# Side-chain swaps in a minibinder against a PylC N-terminal domain-containing protein

The target was a PylC N-terminal domain-containing protein from Pedobacter sp.

Target sequence: MKILITGGTSATALKLLKTFSAHQVILADYGEVPSFSSAAYNLVSLGDRNDDTLAHTILNNCLDLAVDAVLPLQNYEIEALAKAEVLFNEFNIEVLLPRQEILEAYFTQGENVKADEYVIFIQGEIIFSTLENEFVALQGRGENLSGAYYFAHEKLYLITI

Starting binder sequence: QKSEEEEEKEDLIKLLFVMYRFELKQAIKEYEEDGDGDVEKLIKEIKEIFEMFMEILFEIINQ

Here is the predicted structure of the unmutated complex.
Amino acid sequence: MKILITGGTSATALKLLKTFSAHQVILADYGEVPSFSSAAYNLVSLGDRNDDTLAHTILNNCLDLAVDAVLPLQNYEIEALAKAEVLFNEFNIEVLLPRQEILEAYFTQGENVKADEYVIFIQGEIIFSTLENEFVALQGRGENLSGAYYFAHEKLYLITI
Amino acid sequence: QKSEEEEEKEDLIKLLFVMYRFELKQAIKEYEEDGDGDVEKLIKEIKEIFEMFMEILFEIINQ
């Protein structure tokens, strides 16, 4: 599975990178990014940031790079990609976010929650977790969650930077 | 002969240092472009970048 992670020049992206050790990961960010390429990790530029075309820009990069999934970390990308999930899925690209109709339970525009504990879901299944918690596992399956989440105050918060 | 897992870890460490150098360059560039000459602010930012990247490095190594 090849995964594109936006916000790719951030320490948060690097921290999450090891949780995808069985995958190919492309780190991506807008504007100038340093050059890096290896068998497992690449770093690329998405080009210029344009908030009116975020989903289109990310989709085009996903197609050019032949990725299977995208994990958006930029706070300003989340609503756009959640709304575009059906379009991405038509090209066999998974959007690693909660579905649009449940997004507000996990994400508030302009807020960046940080915590020590985190979990990553793909289609309701935990692929990495720093904690063992039955309610977290049940919530992931019950809502068929995808994405990376901090766990704090008995609640899941979508990881953004 | 290195395993696939060892090669991946080495590549991750290389990527970490590429990103560290990038963050340092951005911090220095902003200091030079802002022009207020506050060296203490620059030094504080560099220390924060170093601590963050060293924490990630130790997590990778101790895995």

Nothing was measured in a laboratory: the structures were computed, and each effect was judged from the predicted interface.

## 1. L15Y+Q63L

L15Y+Q63L was predicted to be deleterious relative to the parent sequence, the best design so far. In the binder's first helix, Leu15 had rested against target Leu14, Phe36 and Tyr41, while terminal Gln63 only grazed target Lys18. The candidate could not be placed reliably, so crowding by the larger tyrosine remained a conjecture.

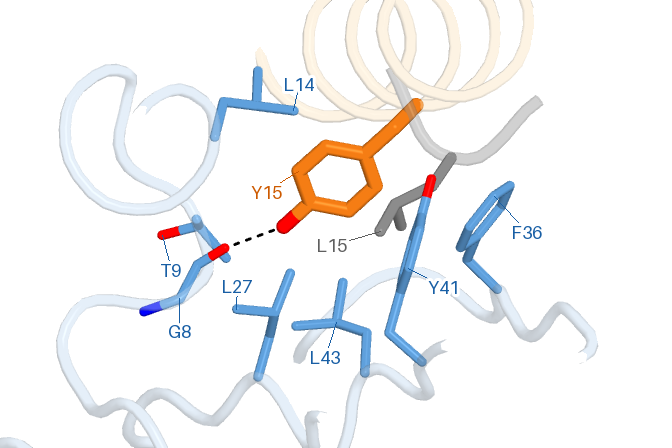
L15Y near target Leu14, Phe36 and Tyr41, with the old side chain gray, the new one orange and target residues blue. These views use one predicted model apiece and draw its polar contacts as dashes; the text follows the consensus of the predictions, so the two can differ.

## 2. M19K+I56G

This pair was also predicted to be deleterious, and it gave no dependable pose. Binder Met19 had lain against target Thr9 and Leu14, and Ile56, in the binder's second helix, against target Ala11. Either a charge in nonpolar surroundings or a glycine, which removes packing and loosens helices, could have been responsible.

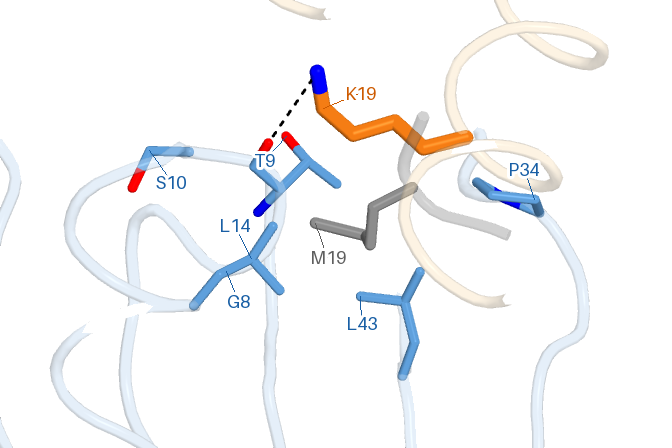
M19K beside target Thr9, Leu14 and Leu43.

## 3. L15A+M19R

For L15A+M19R the prediction was deleterious, again with an uncertain pose. Both original side chains had covered target Leu14. Shortening one and charging the other plausibly left that hydrophobic surface without a suitable partner.

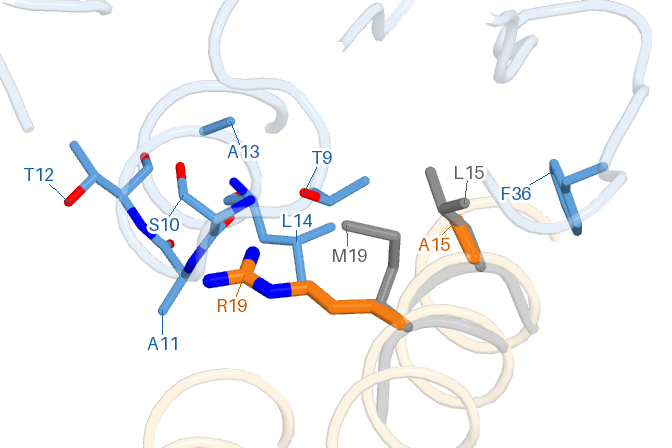
L15A+M19R laid onto the earlier design's pose, near target Thr9, Leu14 and Phe36.

## 4. E23Q

E23Q was predicted to be strongly beneficial and became the parent sequence. Glu23, in the binder's first helix, had scarcely reached target Thr9. Gln23 packed against that loop residue and hydrogen-bonded to both its backbone and its side chain, probably because an amide can donate hydrogen bonds where a carboxylate cannot. Binder Leu15, Leu16 and Phe53 also gained packing on target Leu43, Leu14 and Ala11, respectively.

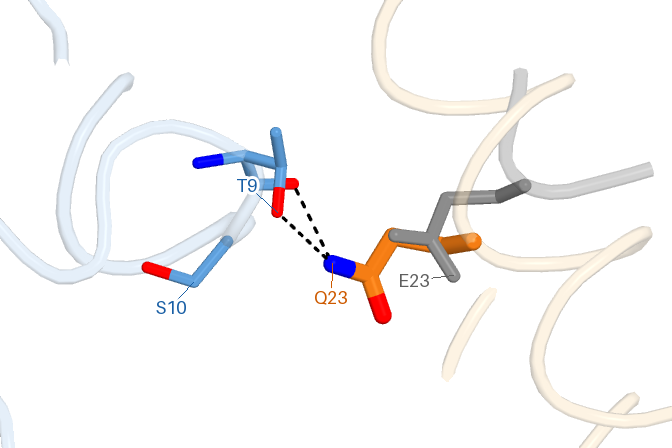
E23Q next to target Thr9 and Ser10.

## 5. D11S+L15M

Together these swaps were predicted to be strongly deleterious. Binder position 11 exchanged target Ser38 for Tyr41. Binder Met15 kept target Phe36 and Tyr41 and touched Leu14 and Leu27 instead of Leu43. Elsewhere, binder Phe53 left target Leu14 and binder Glu8 left target Ala40. The flexible methionine may have seated the helices less well, but its effect was not isolated.

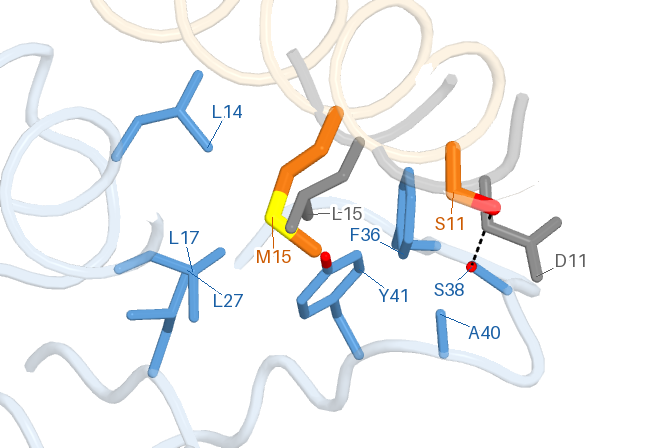
D11S+L15M among target Leu14, Leu27, Phe36, Ser38 and Tyr41.

## 6. F22L+I56V

The prediction for F22L+I56V was strongly deleterious. Each smaller side chain kept its target partners: Thr9 and Pro34 for Leu22, and Ala11, Leu14 and Lys15 for Val56. However, binder Phe53 slipped from target Leu14 and binder Ile60 from target Lys18, despite a new salt bridge from binder Glu55 to target Lys114. The reduced bulk may have shifted the second helix.

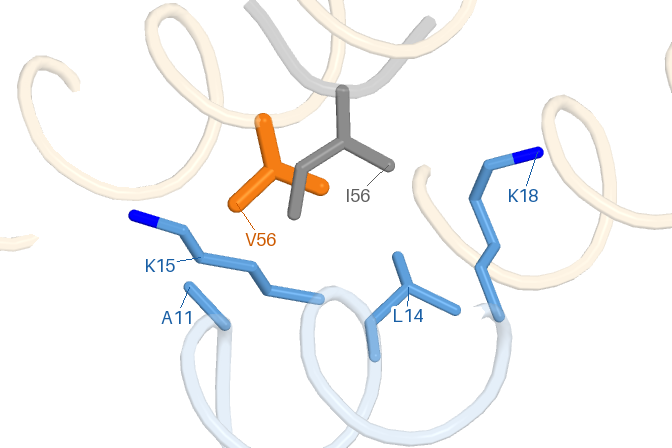
I56V facing target Ala11, Leu14 and Lys15.

## 7. I56Q

On its own, I56Q was predicted to be strongly deleterious. Of the target residues isoleucine had covered, glutamine retained Lys15 but gave up Ala11 and Leu14, suggesting that a polar amide suited this nonpolar helix face poorly. Binder Gln23 also lost its bond to the side chain of target Thr9.

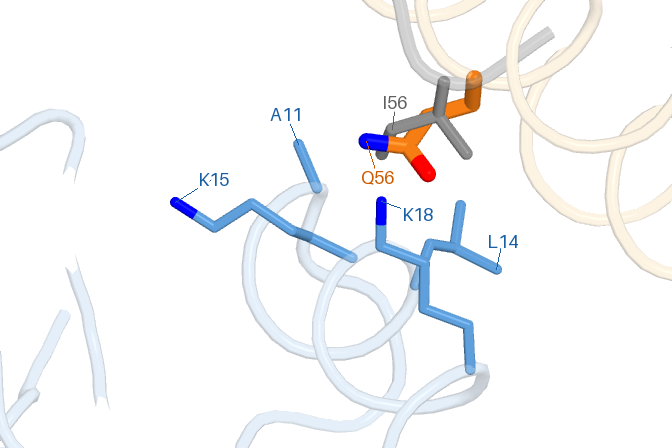
I56Q alongside target Ala11, Leu14 and Lys15.

## 8. Q23L+F53Y

This candidate was predicted to be strongly deleterious. Binder Leu23, whose side chain cannot hydrogen-bond, only brushed target Thr9. In the second helix, Tyr53 held no lasting contact with the target, whereas phenylalanine had packed against target Ala11 and Leu14. Both sites deteriorated, so either swap could have contributed.

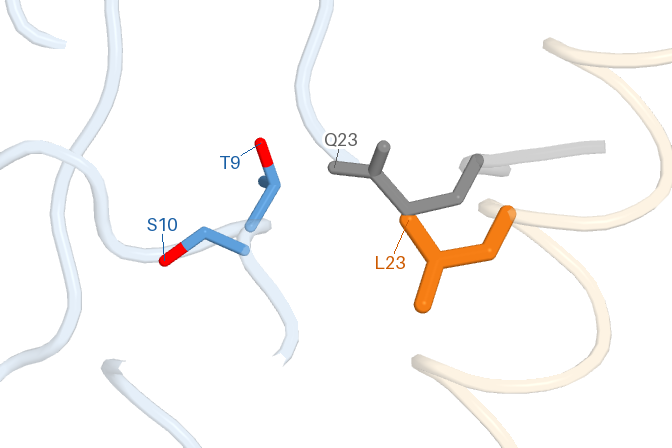
Q23L near target Thr9 and Ser10.

## 9. I56M

A strongly deleterious effect was predicted for I56M. Methionine reached target Leu14 but not Ala11 or Lys15, and binder Phe53 lost target Ala11 too. The bond from binder Gln23 to the side chain of target Thr9 also disappeared. Hydrophobicity alone seemed insufficient here, and isoleucine's branched shape probably mattered.

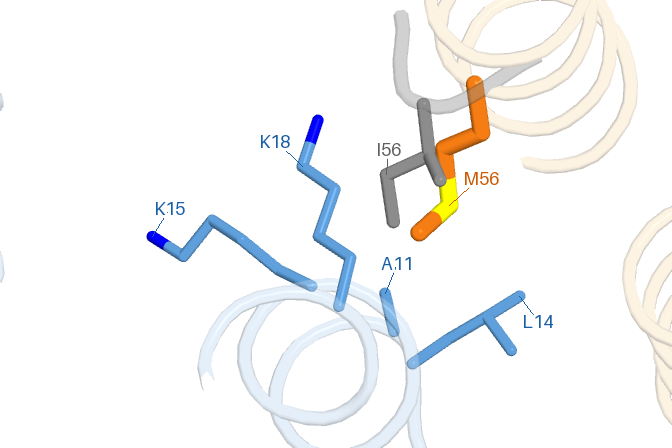
I56M opposite target Ala11, Leu14 and Lys15.

## 10. F22H

F22H was predicted to be neutral, and the parent sequence was kept. Histidine lay against target Thr9 and Pro34 just as phenylalanine had. Flat rings pack well on proline, and this loop site apparently tolerated a smaller, more polar one.

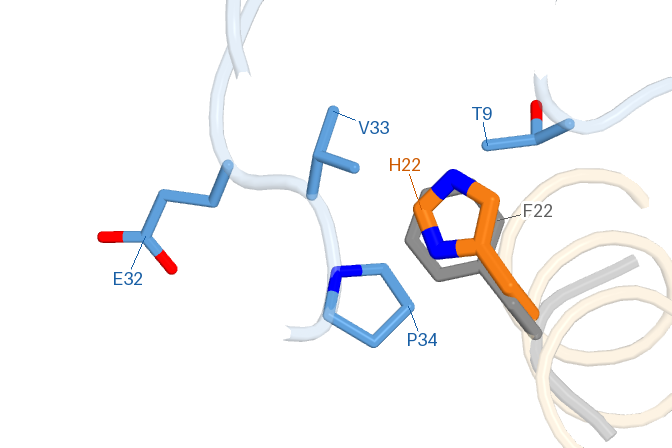
F22H beside target Thr9 and Pro34.

## 11. I60Q

The swap I60Q was predicted to be strongly deleterious. Near the end of the binder's second helix, isoleucine had packed on target Lys18, while glutamine only skimmed that residue and target Leu14. Lysine's hydrocarbon stem probably favored a nonpolar neighbor. Binder Phe53 also left target Ala11, and binder Gln23 lost its bond to the side chain of target Thr9.

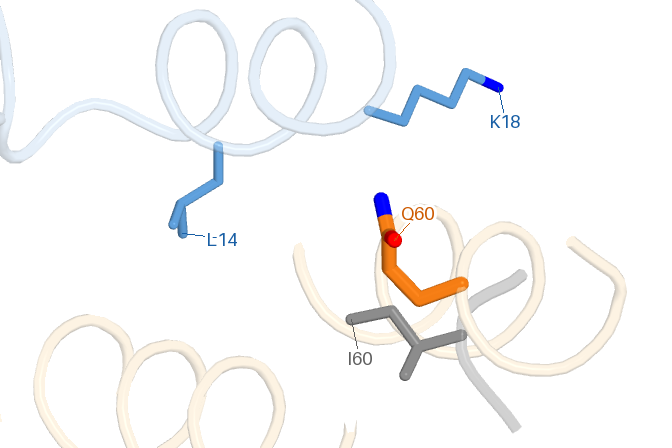
I60Q near target Leu14 and Lys18.

## 12. F22Y+E59R

In combination, these swaps were predicted to be deleterious. Binder Tyr22 kept target Thr9 and Pro34 and added a hydrogen bond to the backbone of target Glu32. Binder Arg59 forfeited glutamate's salt bridge with target Lys18, which binder Ile60 also left, although binder Gln63 gained a hydrogen bond there. Reversing the charge beside a lysine was the likelier cause.

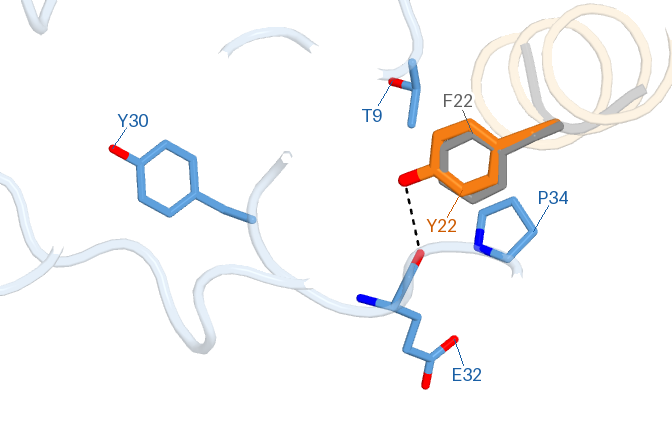
F22Y with target Thr9, Glu32 and Pro34.

## 13. D11L+L16M

D11L+L16M was predicted to be deleterious. Binder Leu11 added target Phe36 and Tyr41 to aspartate's contact with Ser38, and binder Met16 stayed on target Leu14. Meanwhile, binder Leu15 lost target Tyr41 and binder Glu8 lost target Ala40. The added packing may have displaced existing contacts, though neither swap was tested alone.

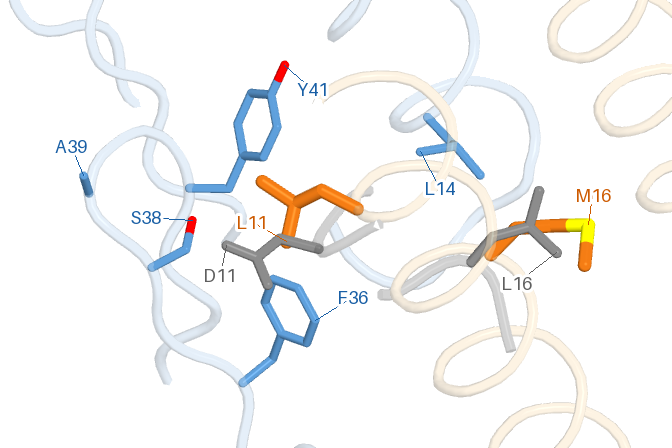
D11L+L16M against target Leu14, Phe36, Ser38 and Tyr41.

## 14. F53Q

By itself, F53Q was predicted to be strongly deleterious. Glutamine hardly reached target Leu14 and no longer covered target Ala11. In the binder's first helix, Leu15, Leu16 and Met19 lost target Leu43, Leu14 and Leu27, respectively, suggesting that the phenyl ring had helped seat both helices.

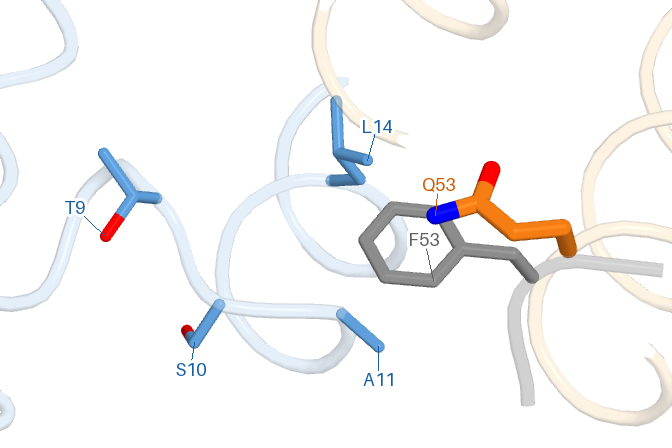
F53Q beside target Ala11 and Leu14.

## 15. F22W+F53N

The predicted effect of F22W+F53N was strongly deleterious. Binder Trp22 spread beyond target Thr9 and Pro34 onto Glu32 and Val33, but binder Asn53 left target Leu14 and only grazed Ala11. The resemblance to F53Q pointed toward the small polar residue at 53, leaving tryptophan's own effect unknown.

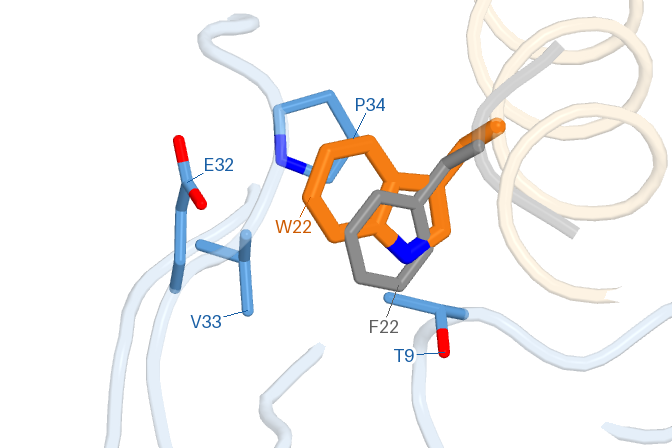
F22W along target Thr9, Glu32, Val33 and Pro34.

## 16. Q23H+F53Y

This pairing was predicted to be deleterious. Binder His23 kept the hydrogen bond to the backbone of target Thr9 but lost the side-chain bond and the packing. Binder Tyr53 stayed on target Ala11 and Leu14 this time. The penalty was milder than for Q23L+F53Y, which differed only at position 23, consistent with the value of a hydrogen-bond donor there.

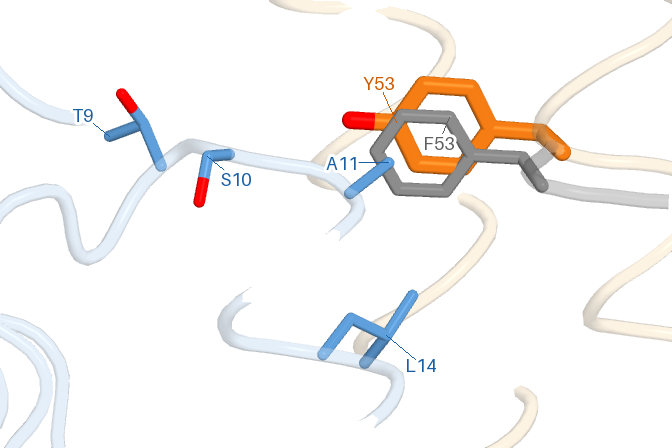
F53Y facing target Ala11 and Leu14.

## 17. M19L+F22Y

M19L+F22Y was predicted to be beneficial and became the parent sequence. Binder Leu19 kept target Thr9 and Leu14 but lacked methionine's reach to Leu27. Binder Tyr22 packed on target Thr9 and Pro34 without the earlier bond to Glu32, and binder Leu15 lost target Leu43. These contacts did not explain the gain, and neither swap could be credited alone.

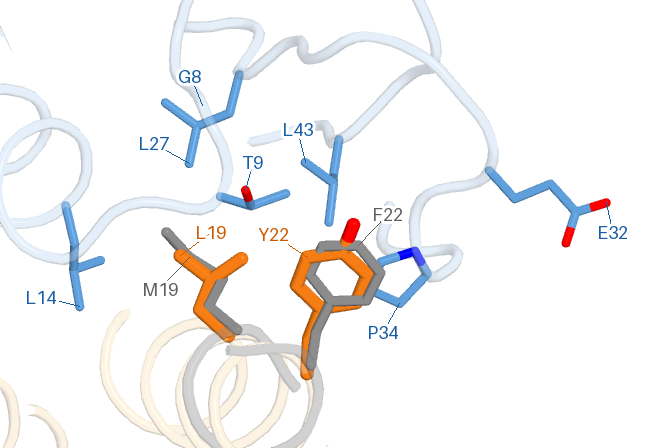
M19L+F22Y among target Thr9, Leu14, Leu27 and Pro34.

## What the predictions favored

The best design carried M19L+F22Y+E23Q. Its interface was modelled confidently and predicted to be far better than that of the starting binder.

Final binder sequence: QKSEEEEEKEDLIKLLFVLYRYQLKQAIKEYEEDGDGDVEKLIKEIKEIFEMFMEILFEIINQ

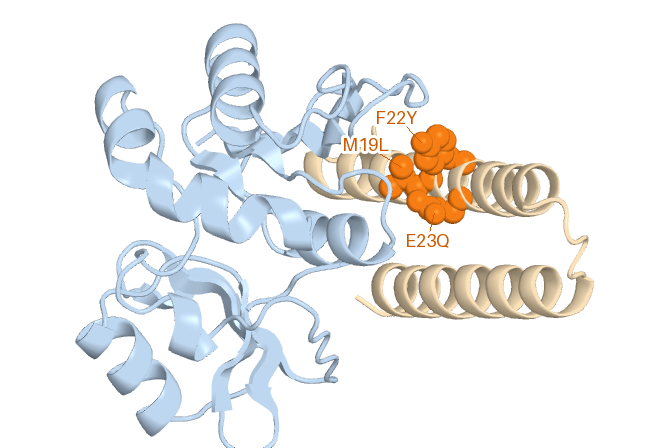
The final complex, with the target pale blue, the binder pale orange and side chains differing from the start as orange spheres.

The predictions favored a hydrophobic cover for target Ala11 and Leu14, built from binder Leu15, Leu16, Leu19, Phe53 and Ile56, with Leu15 extending to target Phe36 and Tyr41. Shape appeared to matter as well as polarity, since even methionine was a poor substitute at 56.

At target Thr9, they favored a neutral hydrogen-bond donor at binder position 23, with glutamine the best tried. Position 22 accepted phenylalanine, histidine or tyrosine against target Pro34. Target Lys18 was best served by nonpolar Ile60 and acidic Glu59 on the binder. At the other end of the interface, binder Glu8 hydrogen-bonded to target Tyr41, though it was never varied.

The clearest changes to avoid were polar amides at binder positions 53, 56 and 60, and a return to glutamate at 23. Positive charges at 19 or 59 and replacements for Leu15 also appeared unfavorable, but that evidence came only from paired swaps.